# Single changes in a nanobody against clostridial Veg protein

The surface that this nanobody covers on Veg protein, from Clostridia, is assembled from helices, strands and the loops between them. It offers a patch of hydrophobic side chains, a stretch of backbone available for hydrogen bonding, and charged residues of both signs.

Target sequence: MATENTLLRIRKSIEPYVGQKVRVRANRGRKKTFEKEGILEKVYPSIFVIRVEESPDFVRRISYSYSDILTETVQLTLCQKEKSGSK

Starting nanobody: QVQLQESGGGLVQPGGSLRLSCAASGFTFDDYNMYWVRQAPEKGLEWVSTIKPFSGITYYKDSVKGRFTVSRDNAKNTLYLQMNSLKPEDAAQYYCAKGYTYLFPENSSTLSRGQGTQVTVSS

Predicted complex (target, then binder):
Amino acid sequence: MATENTLLRIRKSIEPYVGQKVRVRANRGRKKTFEKEGILEKVYPSIFVIRVEESPDFVRRISYSYSDILTETVQLTLCQKEKSGSK
Amino acid sequence: QVQLQESGGGLVQPGGSLRLSCAASGFTFDDYNMYWVRQAPEKGLEWVSTIKPFSGITYYKDSVKGRFTVSRDNAKNTLYLQMNSLKPEDAAQYYCAKGYTYLFPENSSTLSRGQGTQVTVSS
Repeated sequence: MATENTLLRIRKSIEPYVGQKVRVRANRGRKKTFEKEGILEKVYPSIFVIRVEESPDFVRRISYSYSDILTETVQLTLCQKEKSGSK
Repeated sequence: QVQLQESGGGLVQPGGSLRLSCAASGFTFDDYNMYWVRQAPEKGLEWVSTIKPFSGITYYKDSVKGRFTVSRDNAKNTLYLQMNSLKPEDAAQYYCAKGYTYLFPENSSTLSRGQGTQVTVSS
């Protein structure tokens, strides 16, 4: 069970990374895995939004709940294609 | 500010054992995924092991599975890596690294890490 404090804690943990590229891995029932890269565009009280460029002319926005993070139904990976501190 | 200090490295013979420790401060240790990574000379950082904060589930690179054991003592803010059956290819600078609570890094090399501790395996 997710409480309001738990949802807020999840929001606060990801909010600093708004604007960054993420990889979303989600389980779509029947054990099918969805995986896409996008920008963590915005966080709201109950959901967060990933902006995905599906093609040069088509941008799609996908929302997930913070409960999806808590249950690991959705996993976010921070992508750093330009490796800062690579040595 | 996040501080991580690794210790316990040294020189061992092949087949030997070492236990690494990592003292953590400057964050709520209990809440974070913690990582061991290593770097051999002229090589990139290599992920070795991860331990989750709440479930305590552990993950290992295939080549160390069965030989290495990651653990944490949240009361002491300390991460451990027990390394058994050491091989020459395990020789490296070992770093502990702070992960996230609800996020994963694409590459563990981007995580905050300590100065490291040297493990040398001589035949």

All structures and outcomes here come from computation, and none rests on a measured affinity. Residues are numbered sequentially along each chain, without an antibody numbering scheme.

In the starting model, the binder's third complementarity-determining loop (CDR3) supplies most of the contacts, while Lys52 in CDR2 reaches the target's Glu72. Each variant makes one change to the incumbent, the best design so far, and is compared with it.

## Glu106→Lys

The Glu106→Lys variant is predicted to engage the target less strongly than the incumbent does. In CDR3, Glu106 forms a salt bridge with the target's Arg23, rests against Cys79 and hydrogen-bonds to the backbone of Leu78 and Gln80. The variant cannot be placed reliably, but lysine probably turns attraction to Arg23 into repulsion, a cost that nearby Glu37 on the target does not seem to offset.

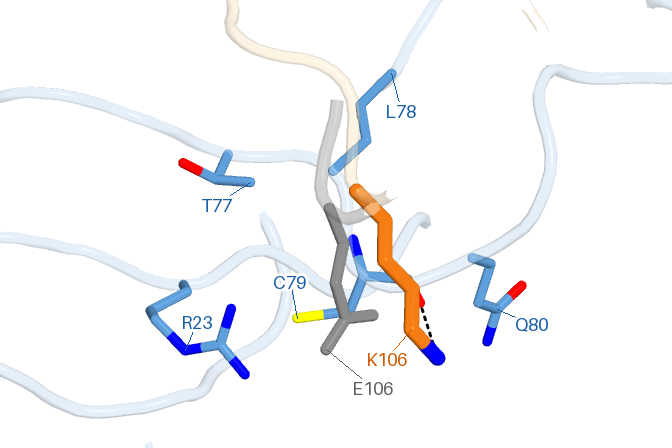
Glu106→Lys beside target Arg23, Leu78 and Gln80, with the old side chain in gray, the new one in orange and target residues in blue. The close-ups each come from a single predicted structure, whose polar contacts are dashed; some don't hold up in repeat predictions, and the text doesn't count them.

## Phe104→Gly

Phe104→Gly reduces predicted binding. This CDR3 phenylalanine lies across the target's Gln75 and Thr77, while its backbone pairs with that of Leu76 and Leu78. Glycine removes the ring and makes the chain more flexible, which may also undermine the pairing, although the variant's position is too uncertain to tell.

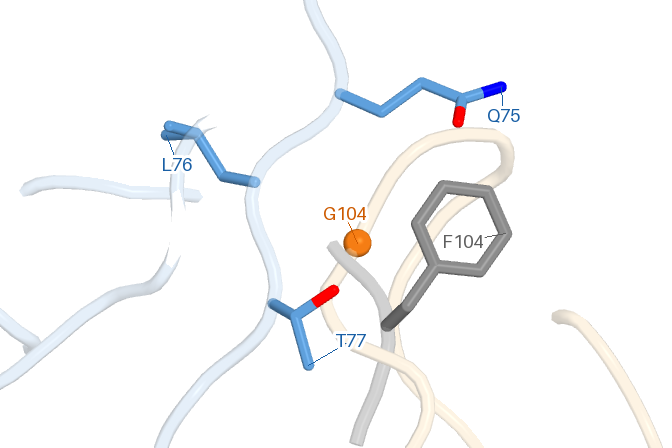
Phe104→Gly, laid onto the earlier design's pose, with target Gln75, Leu76 and Thr77.

## Lys52→Arg

The computed verdict on Lys52→Arg is greatly improved binding. Arginine keeps the salt bridge to the target's Glu72 and also lies against that residue. Other CDR2 residues join in: Phe54 meets target Thr6, Ile57 contacts Glu72, and Tyr59 hydrogen-bonds to it. In CDR3, Tyr100 loses touch with target Tyr17. Arginine's broad, flat guanidinium group may hold the carboxylate in a geometry that lets the whole of CDR2 settle. This variant becomes the incumbent.

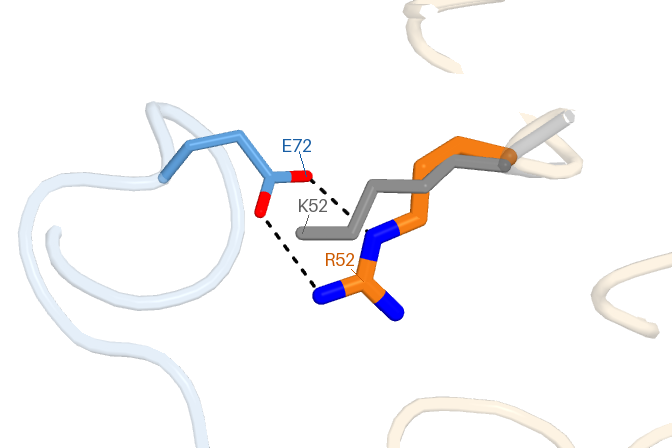
Lys52→Arg at target Glu72, with the old binder laid onto the new pose.

## Leu103→Tyr

For Leu103→Tyr, the model expects binding to fall sharply. Leu103 in CDR3 nestles among the target's Ile14, Tyr17, Leu76 and Leu78, a hydrophobic pocket between helix and strand. No dependable pose emerges for the variant. Tyrosine's rigid ring is plausibly too large for this space, and its hydroxyl would be costly to bury.

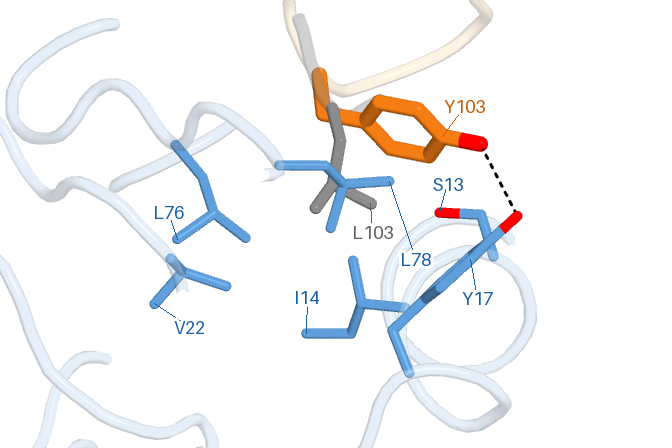
Leu103→Tyr among target Ile14, Tyr17, Val22, Leu76 and Leu78.

## Arg52→Asn

With Arg52→Asn, the binder is predicted to grip the target far less well. Asparagine is short and neutral, so it cannot reproduce arginine's salt bridge to the target's Glu72. That loss is the likely cause, though the model gives no trustworthy picture of the new contacts.

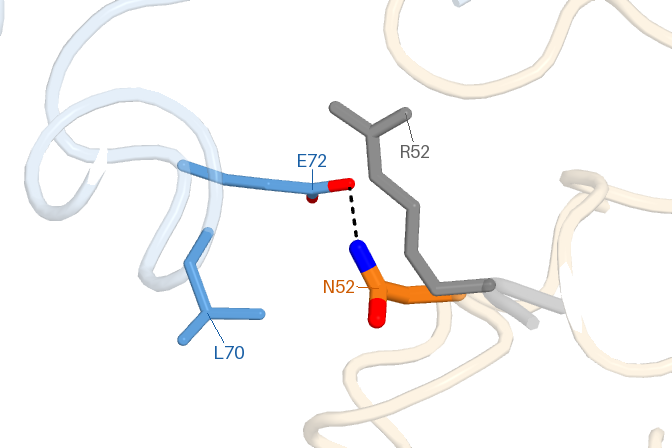
Arg52→Asn near target Leu70 and Glu72.

## Tyr100→Phe

Tyr100→Phe leaves predicted binding about as it is. Either ring at this CDR3 position leans on the target's Leu78. The two differ only by a hydroxyl, which therefore seems to contribute little in this design. With no gain from the change, the incumbent keeps Tyr100.

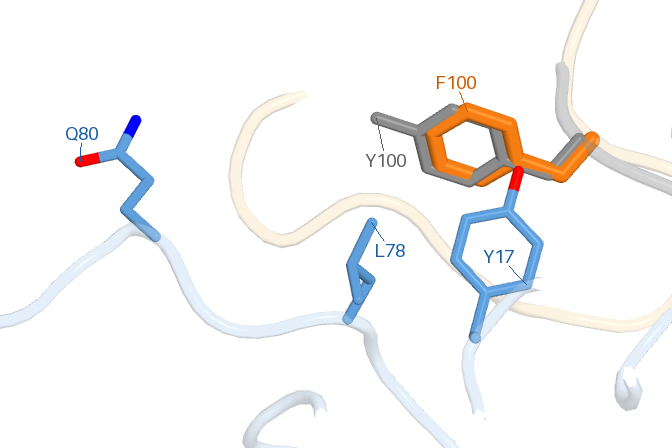
Tyr100→Phe with target Tyr17, Leu78 and Gln80.

## Pro105→Ser

The Pro105→Ser variant is expected to engage the target less strongly than the incumbent. Proline only grazes the target's Thr77, and serine is similarly peripheral to Thr77 and Leu78. Elsewhere, binder Glu106 gains a backbone hydrogen bond with target Leu78, while Phe54 loses target Thr6. These contacts give no clear explanation; proline's restricted backbone may help hold CDR3 in shape.

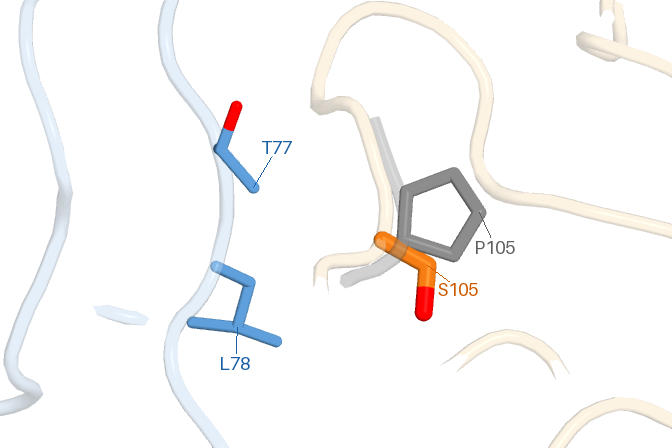
Pro105→Ser beside target Thr77 and Leu78.

## Phe54→Trp

Phe54→Trp leaves modelled binding essentially where it was. At this CDR2 position, both aromatic side chains lie against Thr6 and Arg9 on a target helix. The larger ring appears to fit but finds no additional partner, and Phe54 stays.

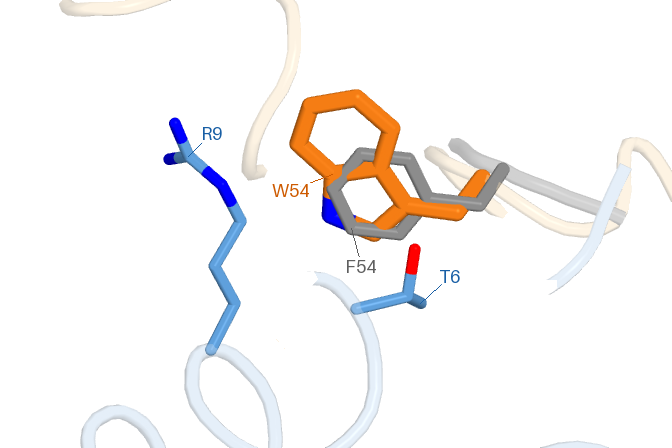
Phe54→Trp against target Thr6 and Arg9.

## Ser55→Thr

For Ser55→Thr, the predicted verdict is improved binding. Serine in CDR2 merely brushes the target's Leu70 and Glu72, whereas threonine makes a definite contact with Leu70. Its extra methyl group probably gives the leucine a nonpolar partner while adding little bulk. Thr55 joins Arg52 in the incumbent.

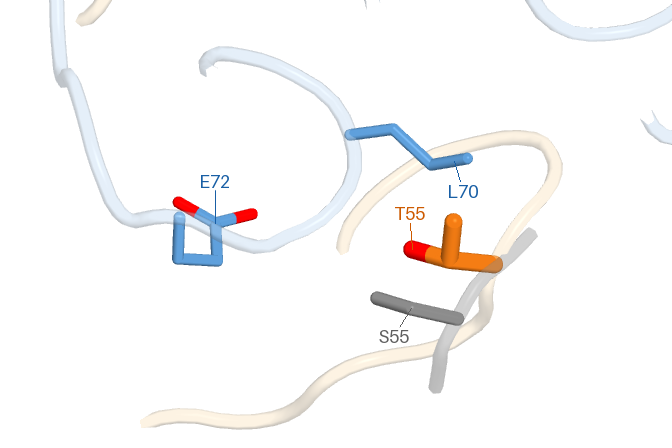
Ser55→Thr near target Leu70 and Glu72.

## Phe54→Leu

With Phe54→Leu, the model expects binding to hold. In the current incumbent, Phe54 contacts the target's Arg9 and Ile10; leucine retains only Arg9. An aromatic ring thus seems unnecessary, perhaps because leucine can also cover the hydrocarbon portion of the arginine side chain. The change is not carried forward.

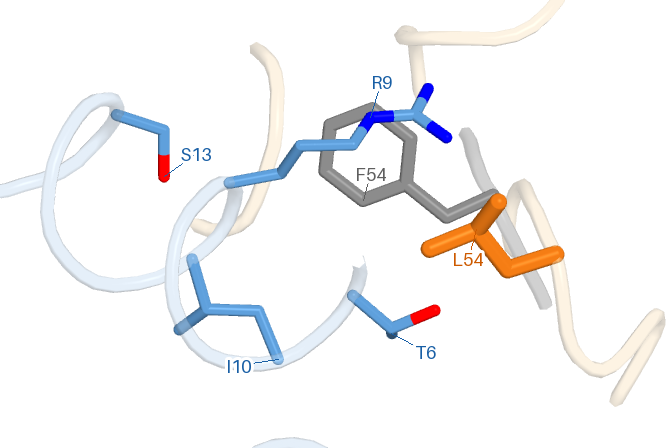
Phe54→Leu with target Thr6, Arg9, Ile10 and Ser13.

## Thr101→Gly

With Thr101→Gly, the binder is predicted to grip the target better. Threonine in CDR3 presses on the target's Ser13 and hydrogen-bonds to its backbone. Glycine hardly reaches Ser13, but other binder residues gain: the backbone of Tyr102 now bonds to that serine, Tyr100 regains target Tyr17, and Thr110 meets target Gln80. Removing a side chain may let the loop seat more closely, outweighing the lost contacts. Gly101 enters the incumbent.

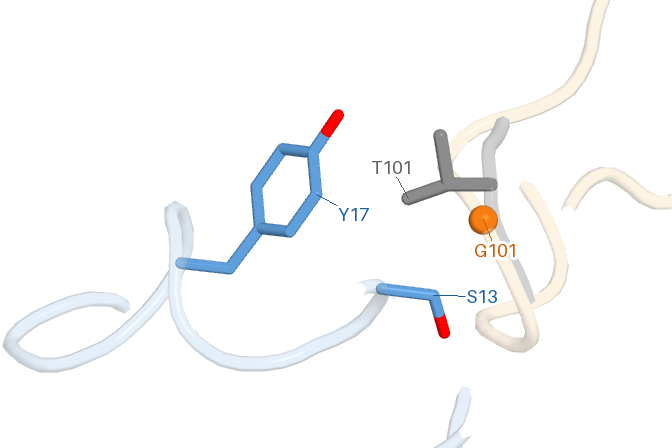
Thr101→Gly beside target Ser13 and Tyr17.

## Tyr59→Thr

The predicted effect of Tyr59→Thr is to weaken binding. Tyrosine extends from CDR2 to hydrogen-bond with the target's Glu72 and Gln75. Threonine also has a hydroxyl but makes no lasting contact, presumably because it is too short. Although Arg52 gains packing against Glu72, the binder's Thr55 and Ile57 lose their contacts, and Glu106 loses its backbone bond to target Leu78.

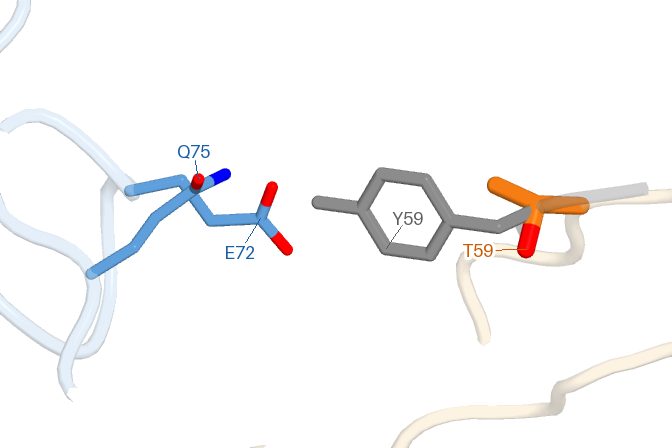
Tyr59→Thr with target Glu72 and Gln75.

## Arg52→Lys

The Arg52→Lys variant is predicted to engage the target far less strongly than the incumbent. Lysine still forms a salt bridge with the target's Glu72 and lies against it. Binder Ile57 loses Glu72, while Tyr102 and Phe104 gain contacts with target Leu70 and Leu76, respectively. These shifts do not account for so large a drop, but the result suggests that arginine's shape and hydrogen bonding matter beyond its charge.

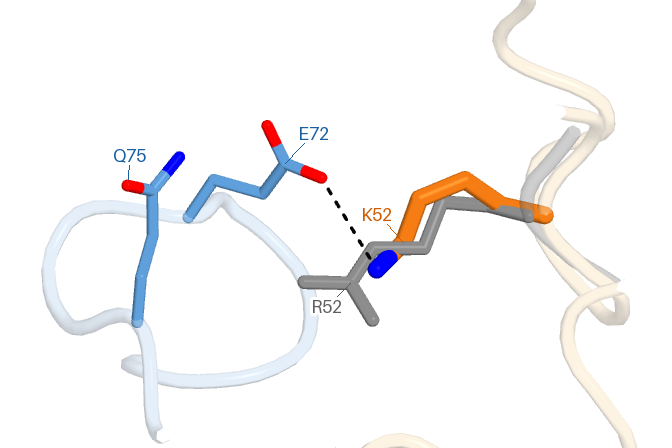
Arg52→Lys near target Glu72 and Gln75.

## Asp31→Ser

Asp31→Ser makes essentially no difference to predicted binding. The CDR1 aspartate forms a salt bridge with the target's Arg9, whereas serine only skims Arg9 and Ser13. The binder's Phe54 and Tyr102 both gain contact with target Leu70. Those gains may compensate, or the bridge may be worth little in competition with water. Asp31 is retained.

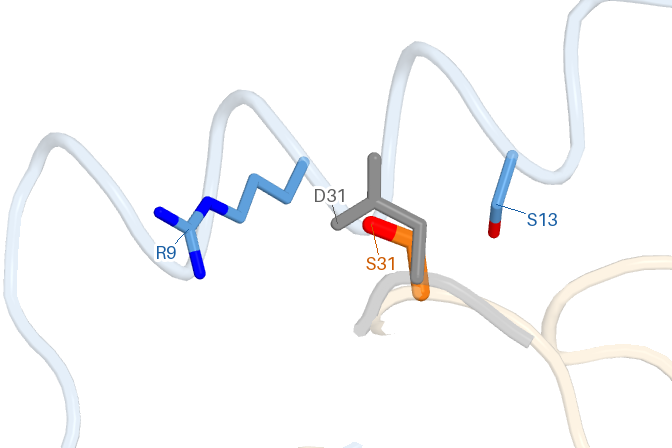
Asp31→Ser beside target Arg9 and Ser13.

## Arg52→Ala

The modelled verdict on Arg52→Ala is much poorer binding. Alanine cannot bridge to the target's Glu72 and finds no other stable contact. The binder also loses the contact between Phe54 and target Arg9, and the backbone bond between Glu106 and target Leu78. Such scattered losses suggest that Arg52 helps position both loops.

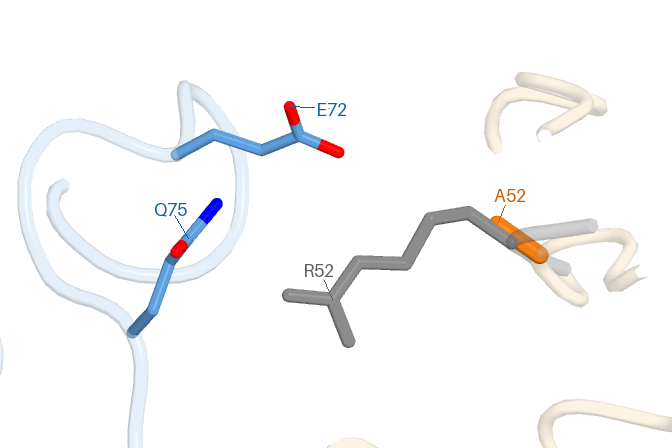
Arg52→Ala with target Glu72 and Gln75.

## Thr55→Gly

For Thr55→Gly, the model expects binding to fall. Glycine gives up threonine's contact with the target's Leu70. Binder Ile57 also parts from target Glu72, and Glu106 loses its backbone bond to target Leu78. As the comparison with serine suggests, this position seems to need enough side chain to reach the leucine.

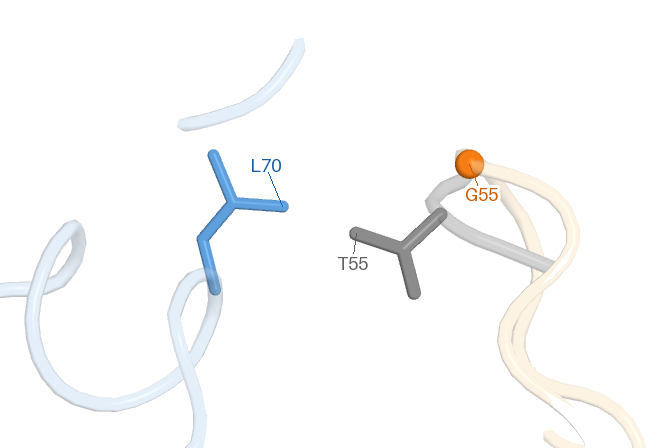
Thr55→Gly beside target Leu70.

## Ile57→Arg

With Ile57→Arg, the binder's predicted grip is about the same. Arginine preserves this CDR2 position's contact with the target's Glu72 and adds a salt bridge. Binder Arg52 gains packing against Glu72, and Phe54 and Tyr102 pick up contacts with target Leu70. A second positive charge may offer little to a glutamate already paired with Arg52. The incumbent keeps Ile57.

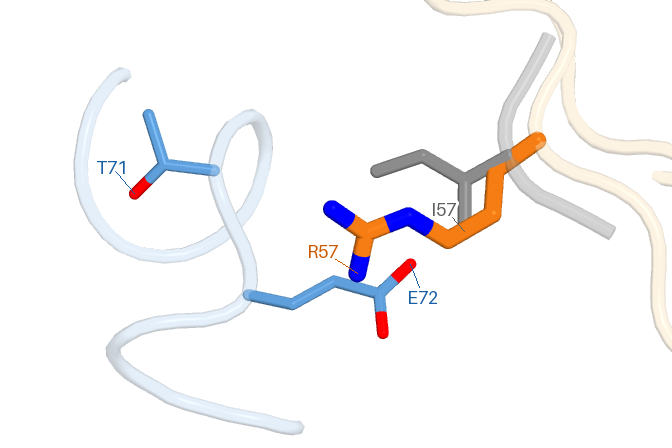
Ile57→Arg near target Thr71 and Glu72.

## Phe54→Ser

Phe54→Ser greatly weakens computed binding. Phenylalanine covers the target's Thr6, Arg9 and Ile10, while serine scarcely meets Thr6; binder Thr110 also loses target Gln80. Since tryptophan and leucine are tolerated in earlier incumbents, the likely requirement is hydrophobic bulk, which a small polar residue cannot supply.

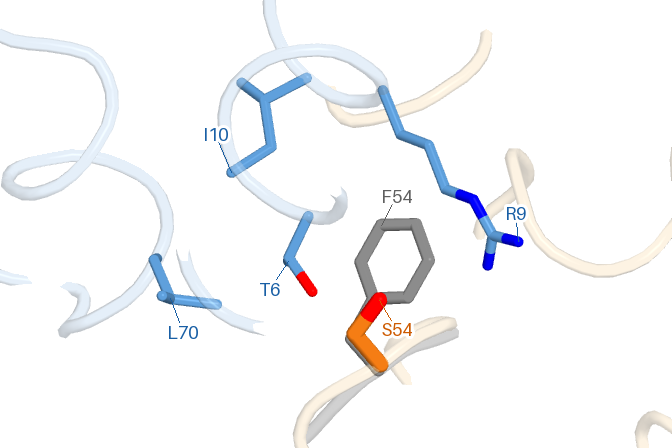
Phe54→Ser with target Thr6, Arg9, Ile10 and Leu70.

## Thr55→Trp

The Thr55→Trp variant is predicted to engage the target less strongly than the incumbent. Tryptophan still touches the target's Leu70, and binder Tyr102 gains packing against target Ser13, but the backbone bond from Glu106 to target Leu78 disappears. The bulky ring may shift the binder enough to disturb CDR3, and Thr55 remains.

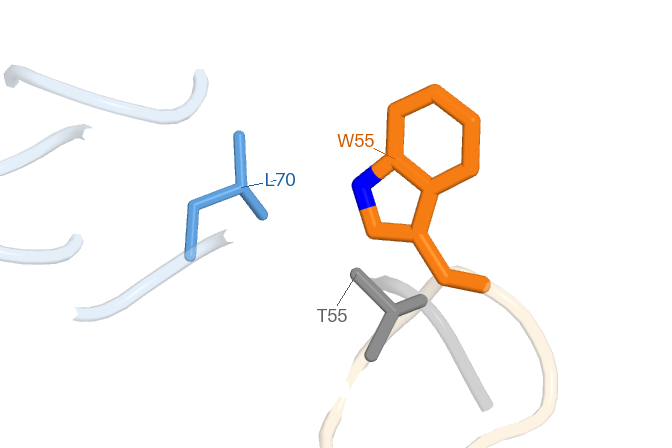
Thr55→Trp beside target Leu70.

## Lys52→Arg, Ser55→Thr and Thr101→Gly together

The best design carries these three changes. Its predicted binding is far better than that of the starting nanobody, and its interface is modelled with confidence.

Final nanobody: QVQLQESGGGLVQPGGSLRLSCAASGFTFDDYNMYWVRQAPEKGLEWVSTIRPFTGITYYKDSVKGRFTVSRDNAKNTLYLQMNSLKPEDAAQYYCAKGYGYLFPENSSTLSRGQGTQVTVSS

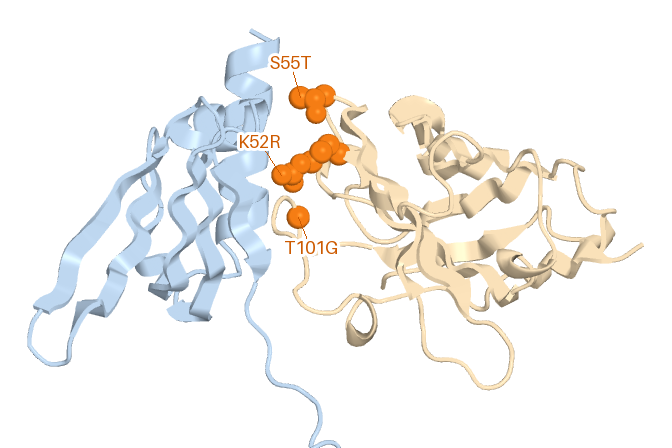
The final complex, with the target in pale blue, the binder in pale orange and the changed residues Arg52, Thr55 and Gly101 as orange spheres.

## What this target wants from a binder

The predictions favor a binder that holds the target through both CDR2 and CDR3. In CDR2, they call for arginine at position 52 opposite the target's Glu72, supported by Tyr59 reaching Glu72 and Gln75. Position 54 needs a sizeable hydrophobic side chain against the helix around target Arg9. At position 55, threonine suits target Leu70 better than serine, glycine or tryptophan.

In CDR3, the predictions favor Leu103 in the hydrophobic pocket, Phe104 along the target strand and Glu106 facing target Arg23. Gly101 and Pro105 are preferred despite making little contact, probably for the shape they give the loop.

The changes to avoid are replacing Arg52, even with lysine, putting a small polar residue at 54, shortening Tyr59, crowding position 103, stripping the ring from 104 and reversing the charge at 106. Salt bridges are not equally valuable: adding one at binder position 57 or removing one at 31 leaves predicted binding about the same, so each has to be judged together with the fit of the surrounding loop.